# Substitutions in a three-helix minibinder against a But2 C-terminal domain-containing protein

The target was the ubiquitin 3 binding protein But2 C-terminal domain-containing protein from the fungus *Sphaerobolus stellatus*; the sequence used may represent one domain of it. The structures and the binding outcomes in this chapter were all computed, and none was measured.

Target sequence: MHFQLSTILSLSILAVSTMASPQFLPGPGVTLSFADGTTEHFPFDTCIPSAEDGLGSTVTFATFSEAVICTLFNQADCDGTVSVPVPFPPIVPVPNPFVAGFIVNSATCSSV

The starting design was a minibinder of 64 residues.

Starting design: LVKQFYNFSMGQVNRASSEEEKKELREMAIEGLESWKEYLRRKGGERARREIALAEKYIRELRA

Predicted structure:
């Protein structure tokens, strides 16, 4: 008589969330706040590859560490057609900057 | 800079479906214009002064 010792409890996924802290040194860039309460930070001059997080939650607002000009793209990964560049002020929250009267799925932002 | 930001912001206001959302978007646009004024004050110069005056005009319009 034997038991299935497949009690390899994948319960080890109990990652202690002691590292729930965001990135400690966010640096210059764009911080996106999403409707599900998460945030993501992107350095300037890099591609913000999607206007949604991995769960399909949309951006609610963005903040910019410097005054910027952003180029908005209609496809993910900074592909496809681009908008007229749009400038945004530093520091204060800007309502979802990827809502532009056309479909926006990615962006790049450069400091002014 | 200020004109393009204002035009973008008003596009968002005009597309909003409720008056409460429009009010919130106008308030955020005003905050953005104030941040532009502060950036421009630090930068200085004749062009910056013109941009500050434009931001002040837009703020008055948004508050009306």
């Amino acid at each position: 008589m034997h038991f299935q010792l497949s009690t390899i409890l994948s319960l080890s996924i109990l990652a202690v969330s002691t590292m729930a802290s965001p990135q400690f040194l966010p640096g210059p860039g764009v911080t996106l706040s999403f409707a599900d309460g998460t945030t993501e930070h992107f350095p300037f001059d890099t591609c913000i590859p999607s206007a949604e997080d991995g769960l399909g939650s949309t951006v609610t607002f963005a903040t910019f560490s410097e005054a910027v000009i952003c180029t908005l793209f209609n496809q993910a990964d900074c592909d496809g057609t681009v908008s007229v560049p749009v400038p945004f002020p530093p520091i204060v929250p800007v309502p979802n900057p990827f809502v532009a009267g056309f479909i926006v799925n990615s962006a790049t932002c450069s400091s002014v | 800079l200020v004109k393009q930001f204002y035009n973008f912001s008003m596009g968002q206001v005009n597309r909003a479906s409720s008056e409460e959302e429009k009010k919130e978007l106008r308030e955020m646009a005003i905050e953005g214009l104030e941040s532009w004024k502060e950036y421009l004050r630090r930068k200085g110069g004749e062009r910056a002064r013109r941009e500050i005056a434009l931001a002040e005009k837009y703020i008055r319009e948004l508050r009306a």

In its predicted complex, the binder's first two helices lay across a surface rich in proline and hydrophobic residues. From helix 1, F5 covered the target's F88 and P89, while F8 reached V86, F88, P97 and A100. Nearby, L1 and Q4 both rested against P87. Further along the helix, the side chains of Q12 and R15 hydrogen-bonded to the backbone of N96 and V99 respectively, and R15 also lay against A100 and G101.

From helix 2, W36 spanned A67, P87, F88 and P89, and Y39 touched A67 and P90. S35 sat against P89 and V92, with its side chain hydrogen-bonded to the backbone of P90. M28 covered P93, V94 and P95, and L25 met P95. Each mutant below was built from the running best, which at first was this design.

## 1. L1A + R15G + E31Q

The first mutant combined L1A, in the N-terminal loop, with R15G on helix 1 and E31Q on helix 2. Judged against the running best, it was predicted to confer diminished binding to the target. A1 still touched P87, and Q31 grazed V92 much as E31 had. The clear change was at position 15, where the hydrogen bond to V99 and the contacts with A100 and G101 disappeared. Glycine has no side chain to replace them, which probably contributed, although the three mutations were not separated. The starting design remained the running best.

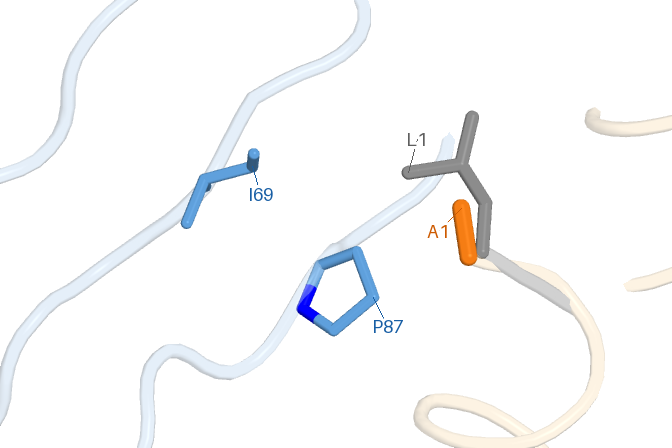
Close-up of L1A, with the old side chain in gray, the new one in orange and target residues I69 and P87 in blue. The close-ups each come from a single predicted structure, whose polar contacts are dashed; a bond that most other predictions lack is treated as absent in the text.

## 2. F8I + E31M + W36Y

This mutant carried F8I on helix 1 with E31M and W36Y on helix 2. The computed affinity trailed that of the running best by a wide margin. F8 had covered V86, F88, P97 and A100, and W36 had covered A67, P87, F88 and P89, whereas E31 had only grazed V92. No reliable placement was predicted for the mutant, so its new contacts could not be read. Both large aromatic residues had been replaced by smaller side chains, a plausible source of the loss. The running best was unchanged.

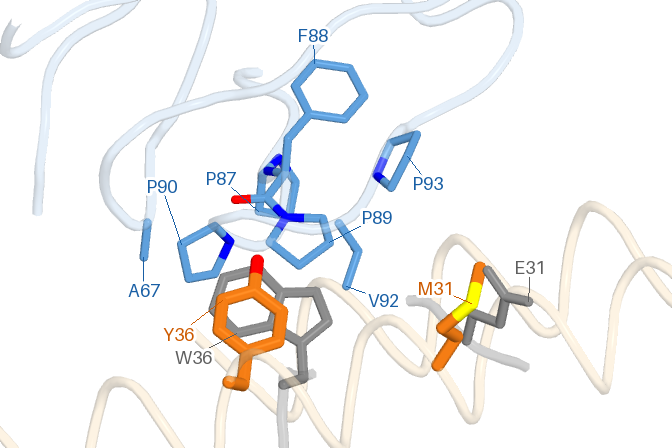
Close-up of W36Y and E31M, with target residues A67, P87, F88, P89, P90, V92 and P93.

## 3. F8I + R15L + W36E

Here F8I was combined with R15L, also on helix 1, and W36E on helix 2. The mutant was predicted to bind the target far worse. The running best had used F8 and W36 to cover the hydrophobic surface around F88, and R15 to hydrogen-bond to the backbone of V99. The model again gave no dependable placement. Glutamate at position 36 would have set a negative charge where an aromatic ring had met prolines and F88, which probably did not help. The mutant was not carried forward.

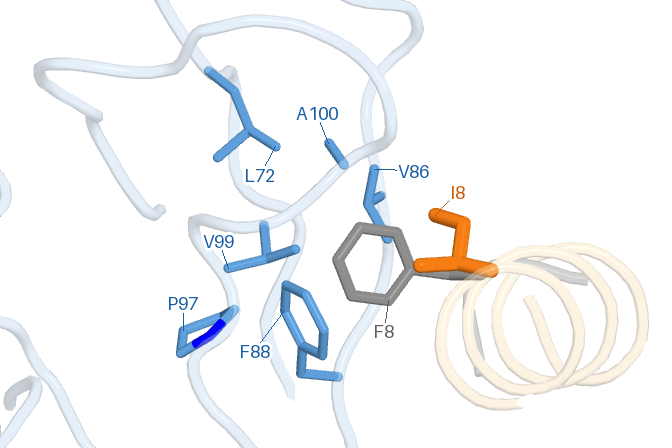
Close-up of F8I, the variant laid onto the earlier design's pose, with target residues L72, V86, F88, P97, V99 and A100.

## 4. F5Y + M28F + E31V

The next mutant joined F5Y on helix 1 to M28F and E31V on helix 2. With these mutations, the predicted hold of the binder on the target tightened. Y5 kept the contacts of F5 with F88 and P89. F28 retained P95, gave up P93 and V94, and gained F61. V31 now rested against V92, which E31 had scarcely touched. A likely reason is that uncharged valine suited this hydrophobic neighbor better than glutamate, but the gain belonged to all three mutations together. The mutant became the running best, carrying Y5, F28 and V31 forward.

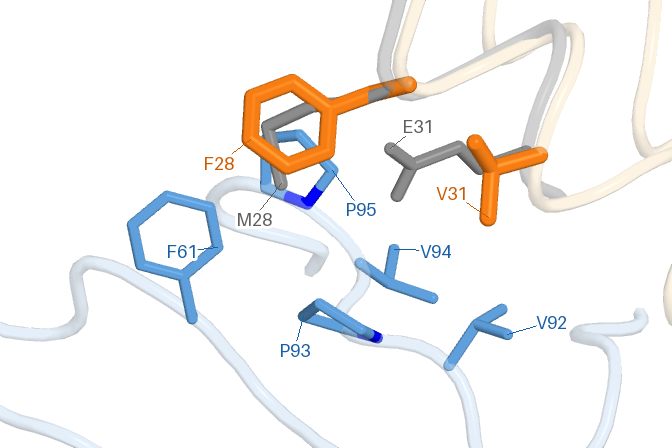
Close-up of M28F and E31V, with target residues F61, V92, P93, V94 and P95.

## 5. Q4F + F28L + W36M

This mutant placed Q4F on helix 1 and F28L and W36M on helix 2. It appeared, by prediction, to compromise binding severely. In the running best, Q4 lay against P87, F28 against F61 and P95, and W36 against A67, P87, F88 and P89. No trustworthy pose emerged for the mutant. Two aromatic side chains had been exchanged for aliphatic or thioether ones, and the lost ring surface may have mattered more than the ring added at position 4. The running best stood.

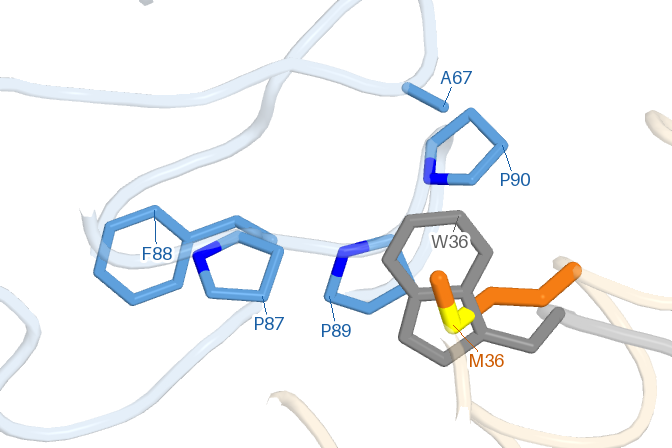
Close-up of W36M, with target residues A67, P87, F88, P89 and P90.

## 6. L1R + Q12E + F28Y

L1R in the loop was joined here by Q12E on helix 1 and F28Y on helix 2. Toward the target, the mutant was predicted to be much the weaker binder. L1 had rested against P87 and V112, Q12 had hydrogen-bonded through its side chain to the backbone of P95 and N96, and F28 had covered F61 and P95. The mutant's placement was too uncertain to show what replaced these contacts. One possible reason is that L1R exchanged a hydrophobic side chain for a charged one beside hydrophobic residues. The running best was retained.

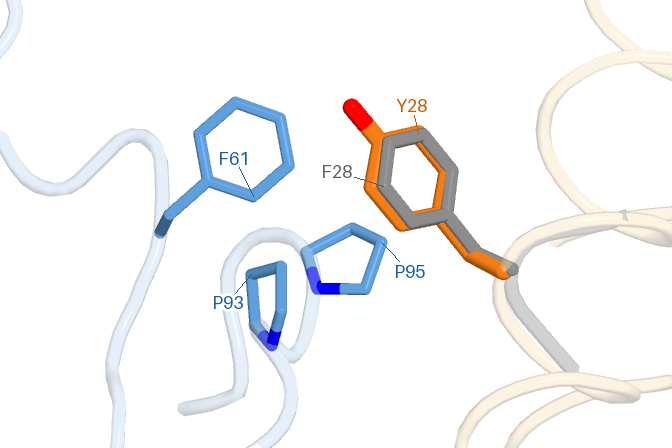
Close-up of F28Y, the variant laid onto the earlier design's pose, with target residues F61, P93 and P95.

## 7. Y5I + F8L + R15W

All three mutations, Y5I, F8L and R15W, fell on helix 1. The mutant was predicted to bind the target far worse. Y5 had covered F88 and P89, F8 had met V86, F88 and P97, and R15 had by then only a marginal contact with V99. The prediction offered no reliable new pose. Two aromatic residues facing F88 had become aliphatic, and this shared loss of ring surface may explain the result better than the ring gained at position 15. The mutant was set aside.

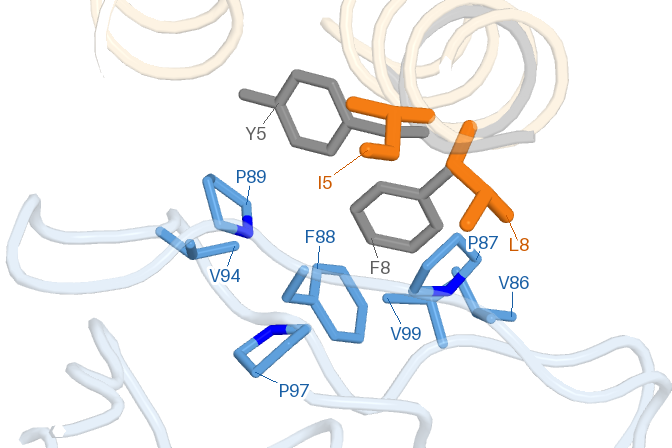
Close-up of F8L and Y5I, the variant laid onto the earlier design's pose, with target residues V86, P87, F88, P89, V94, P97 and V99.

## 8. Q4I + F8Q + W36Y

Q4I and F8Q on helix 1 were tested with W36Y on helix 2. The predicted affinity fell far below that of the running best. Q4 had touched P87, F8 had covered V86, F88 and P97, and W36 had spanned A67 through P89. The mutant's binding mode could not be placed with confidence. F8Q put a polar amide where an aromatic ring had met hydrophobic residues, a probable contributor, though its effect was not isolated. The running best did not change.

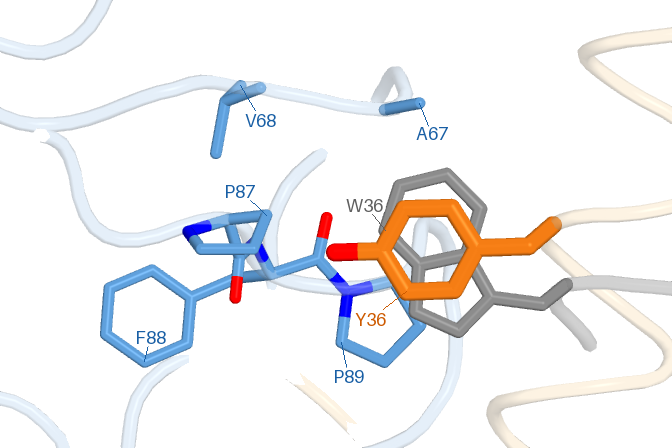
Close-up of W36Y, with target residues A67, V68, P87, F88 and P89.

## 9. Q12L + F28I + Y39A

This mutant combined Q12L on helix 1 with F28I and Y39A on helix 2. Judged against the running best, it was predicted to confer greatly diminished binding. This time the contacts could be read. L12 touched P95 but made no hydrogen bond to the target backbone. I28 kept P95 and lost F61, and A39 kept P90 and lost A67. The last two changes would fit the smaller size of the new side chains, although the contribution of each mutation remained unknown. None was carried forward.

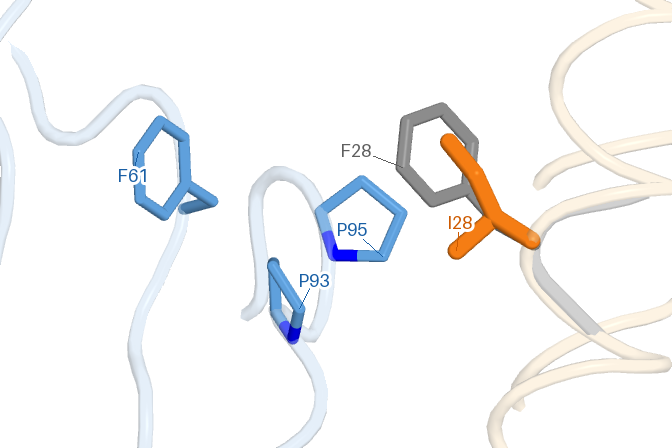
Close-up of F28I, with target residues F61, P93 and P95.

## 10. A16G + L40Y + A64Q

A16G lay in the loop after helix 1, L40Y on helix 2 and A64Q at the C-terminus. Together they were predicted to strengthen binding to the target. None of the three original residues had a lasting contact with the target, and neither did their replacements. The contacts therefore did not explain the gain, and nothing showed which mutation was responsible. The mutant became the running best, carrying G16, Y40 and Q64 forward alongside Y5, F28 and V31.

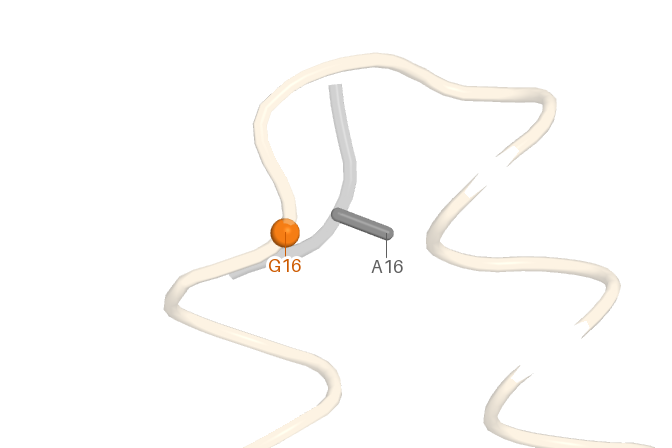
Close-up of A16G, with no target residue close enough to be drawn.

## 11. F8K + L25Y + G32R

F8K on helix 1 was combined with L25Y and G32R on helix 2. With these mutations, the modelled hold of the binder on the target loosened greatly. F8 had covered V86, F88 and P97, L25 had rested against P95, and G32 had come only marginally close to P89 and V92. The mutant had no dependable predicted placement. A positively charged lysine in place of F8 was poorly matched to such hydrophobic neighbors, which may have been part of the problem. The running best was kept.

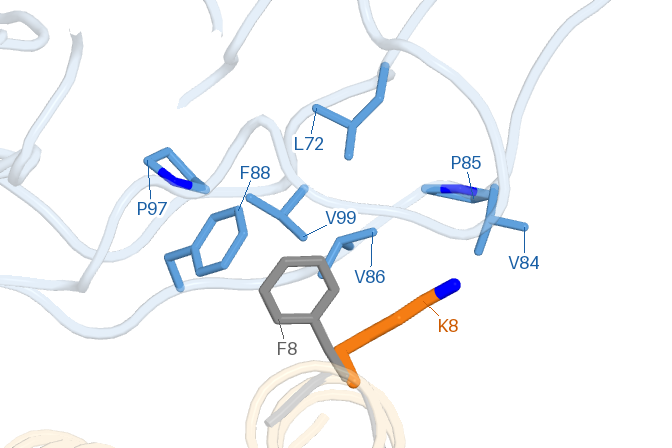
Close-up of F8K, the variant laid onto the earlier design's pose, with target residues L72, V84, P85, V86, F88, P97 and V99.

## 12. Q4E + G32K + W36F

Q4E on helix 1 accompanied G32K and W36F on helix 2. The resulting mutant was, by prediction, much the weaker binder. It also adopted a different pose. E4 left P87 for V92, and F36 met V94 and P95 instead of the A67, P87, F88 and P89 surface held by W36. K32 gained side-chain hydrogen bonds to the backbone of N96 and V99, plus contact with P97. These gains evidently did not compensate in the model, but the altered pose prevented a residue-by-residue explanation. The running best stood.

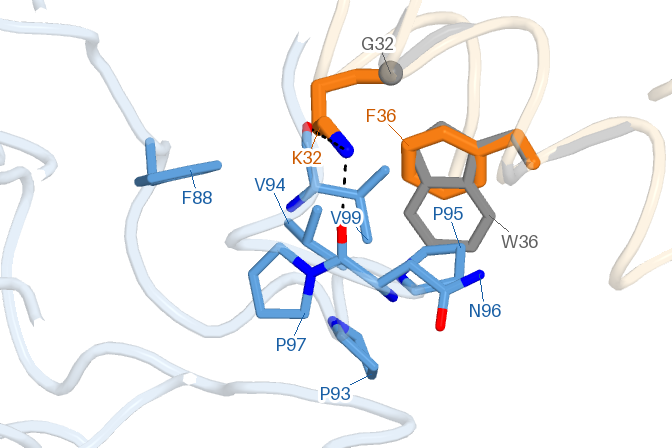
Close-up of W36F and G32K, the old binder laid onto the new pose, with target residues F88, P93, V94, P95, N96, P97 and V99.

## 13. F28Q + V31R + W36F

Helix 2 carried all three mutations here: F28Q, V31R and W36F. The mutant was predicted to bind the target far worse. Q28 kept P95 but lost F61, R31 only grazed V92, and F36 retained P87, F88 and P89 without A67. The unmutated S35 also lost its contact with P89. Polar or charged side chains at positions 28 and 31 probably suited their hydrophobic neighbors less well, though the smaller ring at position 36 could not be excluded as a cause. No mutation was retained.

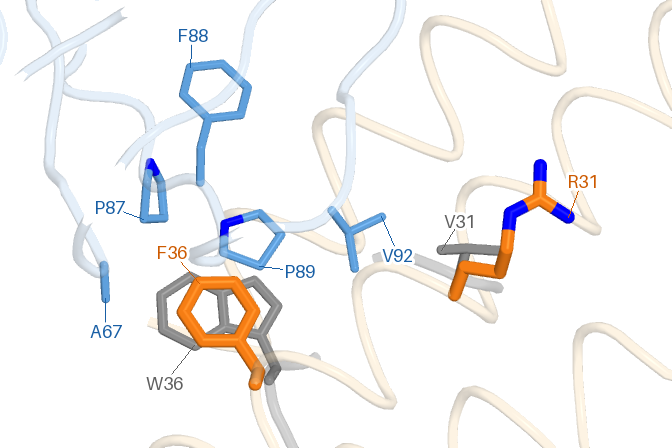
Close-up of W36F and V31R, with target residues A67, P87, F88, P89 and V92.

## 14. L1R + Y5L + F28I

L1R in the loop and Y5L on helix 1 were joined by F28I on helix 2. The computed affinity was far below that of the running best, and the pose was different. L1 had lain against I69, P87 and V112, whereas R1 held no lasting contact. L5 touched P87 in place of Y5's F88 and P89. I28 moved from F61 and P95 to L72 and V86. The charge introduced at position 1 may have disfavored its hydrophobic site, but the changed pose left the cause unresolved. The running best was unaffected.

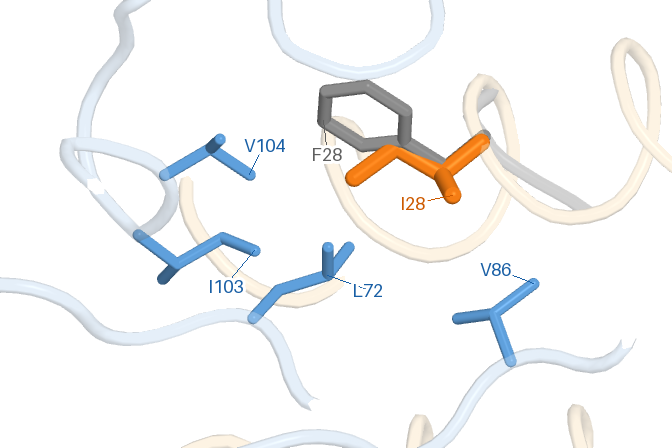
Close-up of F28I, the old binder laid onto the new pose, with target residues L72, V86, I103 and V104.

## 15. L25Q + F28Q + V31I

This mutant again changed only helix 2, through L25Q, F28Q and V31I. It appeared, by prediction, to compromise binding, though less severely than many of the mutants before it. Q25 lost the contact of L25 with P95. Q28 still touched P95 but no longer F61. I31 preserved the contact with V92. The loss was therefore more plausibly linked to the two polar glutamines than to the exchange of one aliphatic residue for another. The mutant did not replace the running best.

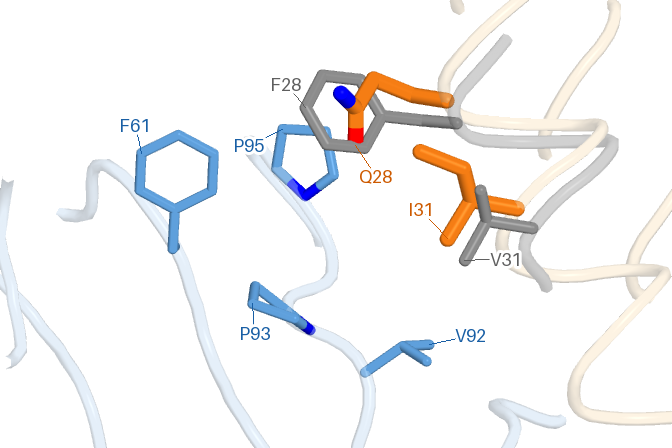
Close-up of F28Q and V31I, with target residues F61, V92, P93 and P95.

## 16. Q4I + F8Y + R15L

Three helix 1 mutations, Q4I, F8Y and R15L, made up this mutant. Judged against the running best, it was predicted to confer diminished binding. I4 kept P87. Y8 kept V86 and F88, added V99, and formed side-chain hydrogen bonds to the backbone of P97 and V99. L15 lost A100 and only grazed V99. The new hydrogen bonds did not bring a predicted net gain, and the contacts did not show why. The running best was retained.

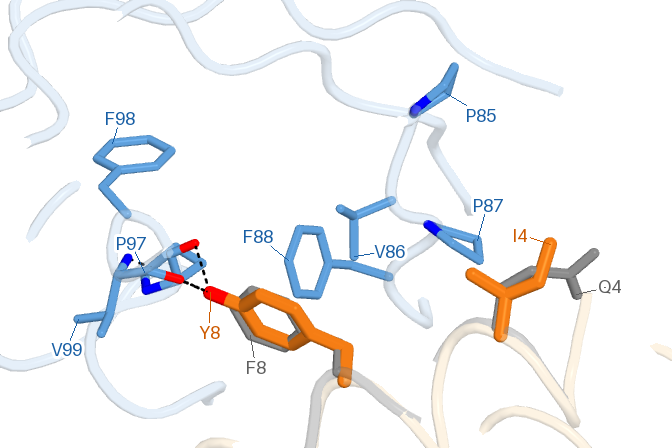
Close-up of F8Y and Q4I, with target residues P85, V86, P87, F88, P97, F98 and V99.

## 17. Q4W + R15Y + F28Q

Q4W and R15Y on helix 1 were paired with F28Q on helix 2. With these mutations, the predicted hold on the target loosened greatly. W4 still lay against P87, and Y15 exchanged A100 for V99 and G101. The unmutated Q12 gained a side-chain hydrogen bond to the backbone of V99. Against these changes, Q28 lost F61 and kept only P95. Replacement of an aromatic ring by a polar side chain there was a likely contributor, but not a proven one. The mutant was not carried forward.

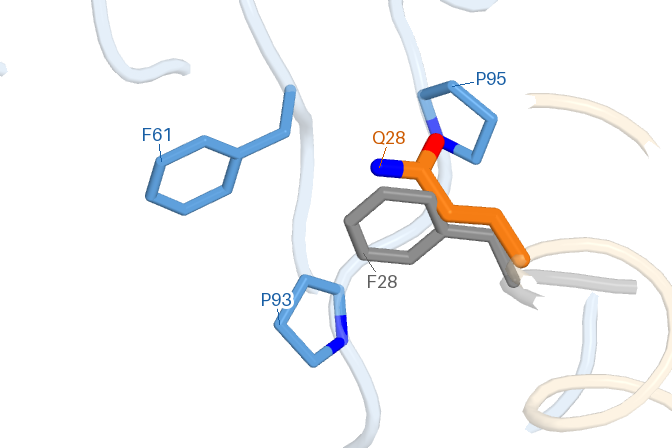
Close-up of F28Q, with target residues F61, P93 and P95.

## 18. Q12E + R15F + F28D

Q12E and R15F on helix 1 were tested with F28D on helix 2. Toward the target, the mutant was predicted to be much the weaker binder. E12 lost the side-chain hydrogen bond to the backbone of N96 and only grazed P95, N96 and P97. F15 held no lasting contact, in place of R15's contact with A100. D28 kept P95 but lost F61. A negative charge in place of the F28 ring probably fitted this hydrophobic site poorly, although three contact sites had changed at once. The running best stood.

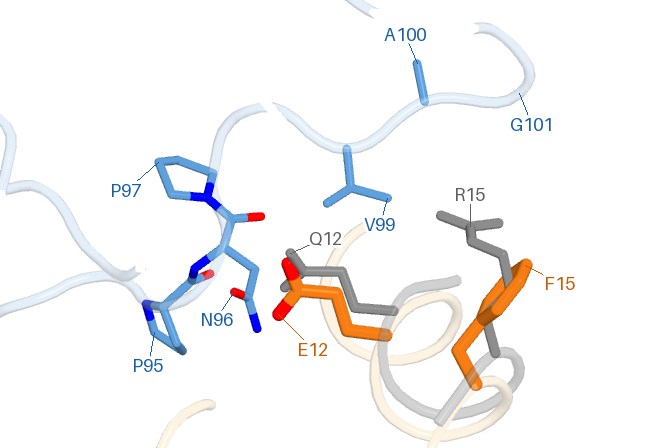
Close-up of Q12E and R15F, with target residues P95, N96, P97, V99, A100 and G101.

## 19. Y5M + Q12S + S35L

Y5M and Q12S on helix 1 were combined with S35L on helix 2. The mutant was predicted to bind the target far worse, and its pose shifted. M5 touched P87 instead of F88 and P89. S12 lay against A100 and hydrogen-bonded through its side chain to that residue's backbone. L35 met V94, losing P89, V92 and the hydrogen bond to P90, which leucine's nonpolar side chain could not replace. Elsewhere, L1 lost V112, F8 lost F88 and P97, and F28 gained V99. The shift obscured the separate effects, and the running best remained.

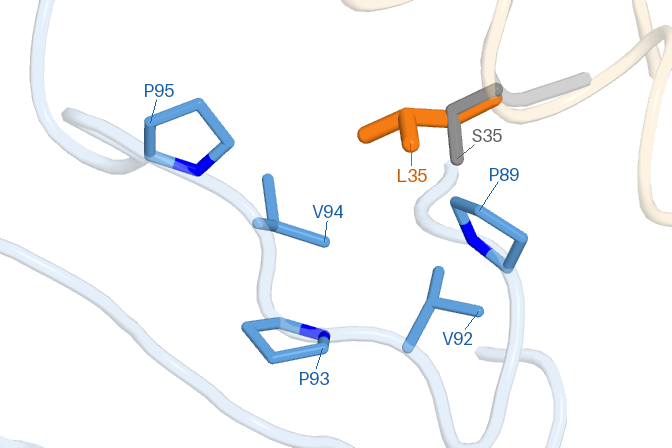
Close-up of S35L, the old binder laid onto the new pose, with target residues P89, V92, P93, V94 and P95.

## The final design

The overall best was the running best established by A16G + L40Y + A64Q. It differed from the starting design by those three mutations and by F5Y, M28F and E31V. It was predicted to bind far better than the starting design, and its interface was modelled with confidence.

Final design: LVKQYYNFSMGQVNRGSSEEEKKELREFAIVGLESWKEYYRRKGGERARREIALAEKYIRELRQ

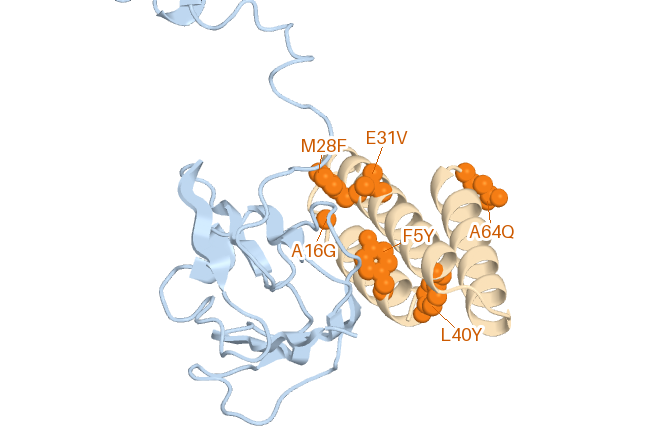
The whole final complex, with the target in pale blue, the binder in pale orange and the side chains that differ from the start as orange spheres.

## What this target wants from a binder

The predictions favored a broad aromatic and hydrophobic face against the target's prolines and F88. W36 and F8 appeared central. Every mutant that altered W36 was predicted to be far worse, even when phenylalanine or tyrosine replaced it. Every mutant that altered F8 also lost, with tyrosine appearing in the mildest case. Neither position was ever tested alone. At position 5, tyrosine was part of a gain, while aliphatic residues and methionine appeared only in large losses.

Position 28 favored phenylalanine, which reached both F61 and P95. Wherever a replacement's contacts could be read, F61 was lost. Position 31 favored a small aliphatic residue against V92; isoleucine kept that contact, and arginine nearly lost it. Leucine suited positions 1 and 25, with arginine at position 1 best avoided.

Polar side chains also had a place. Q12 and S35 hydrogen-bonded to the target's backbone, and every mutant that replaced either was predicted to be far worse. Q4 and R15 were best left alone, since no replacement there accompanied a gain, although the particular chemistry they need stayed unclear. Y39 and G32 also seemed worth keeping, on thinner evidence. Finally, the gain from G16, Y40 and Q64 came without target contacts, so positions away from the interface deserve testing too, even where the reason for a benefit cannot be read from the contacts.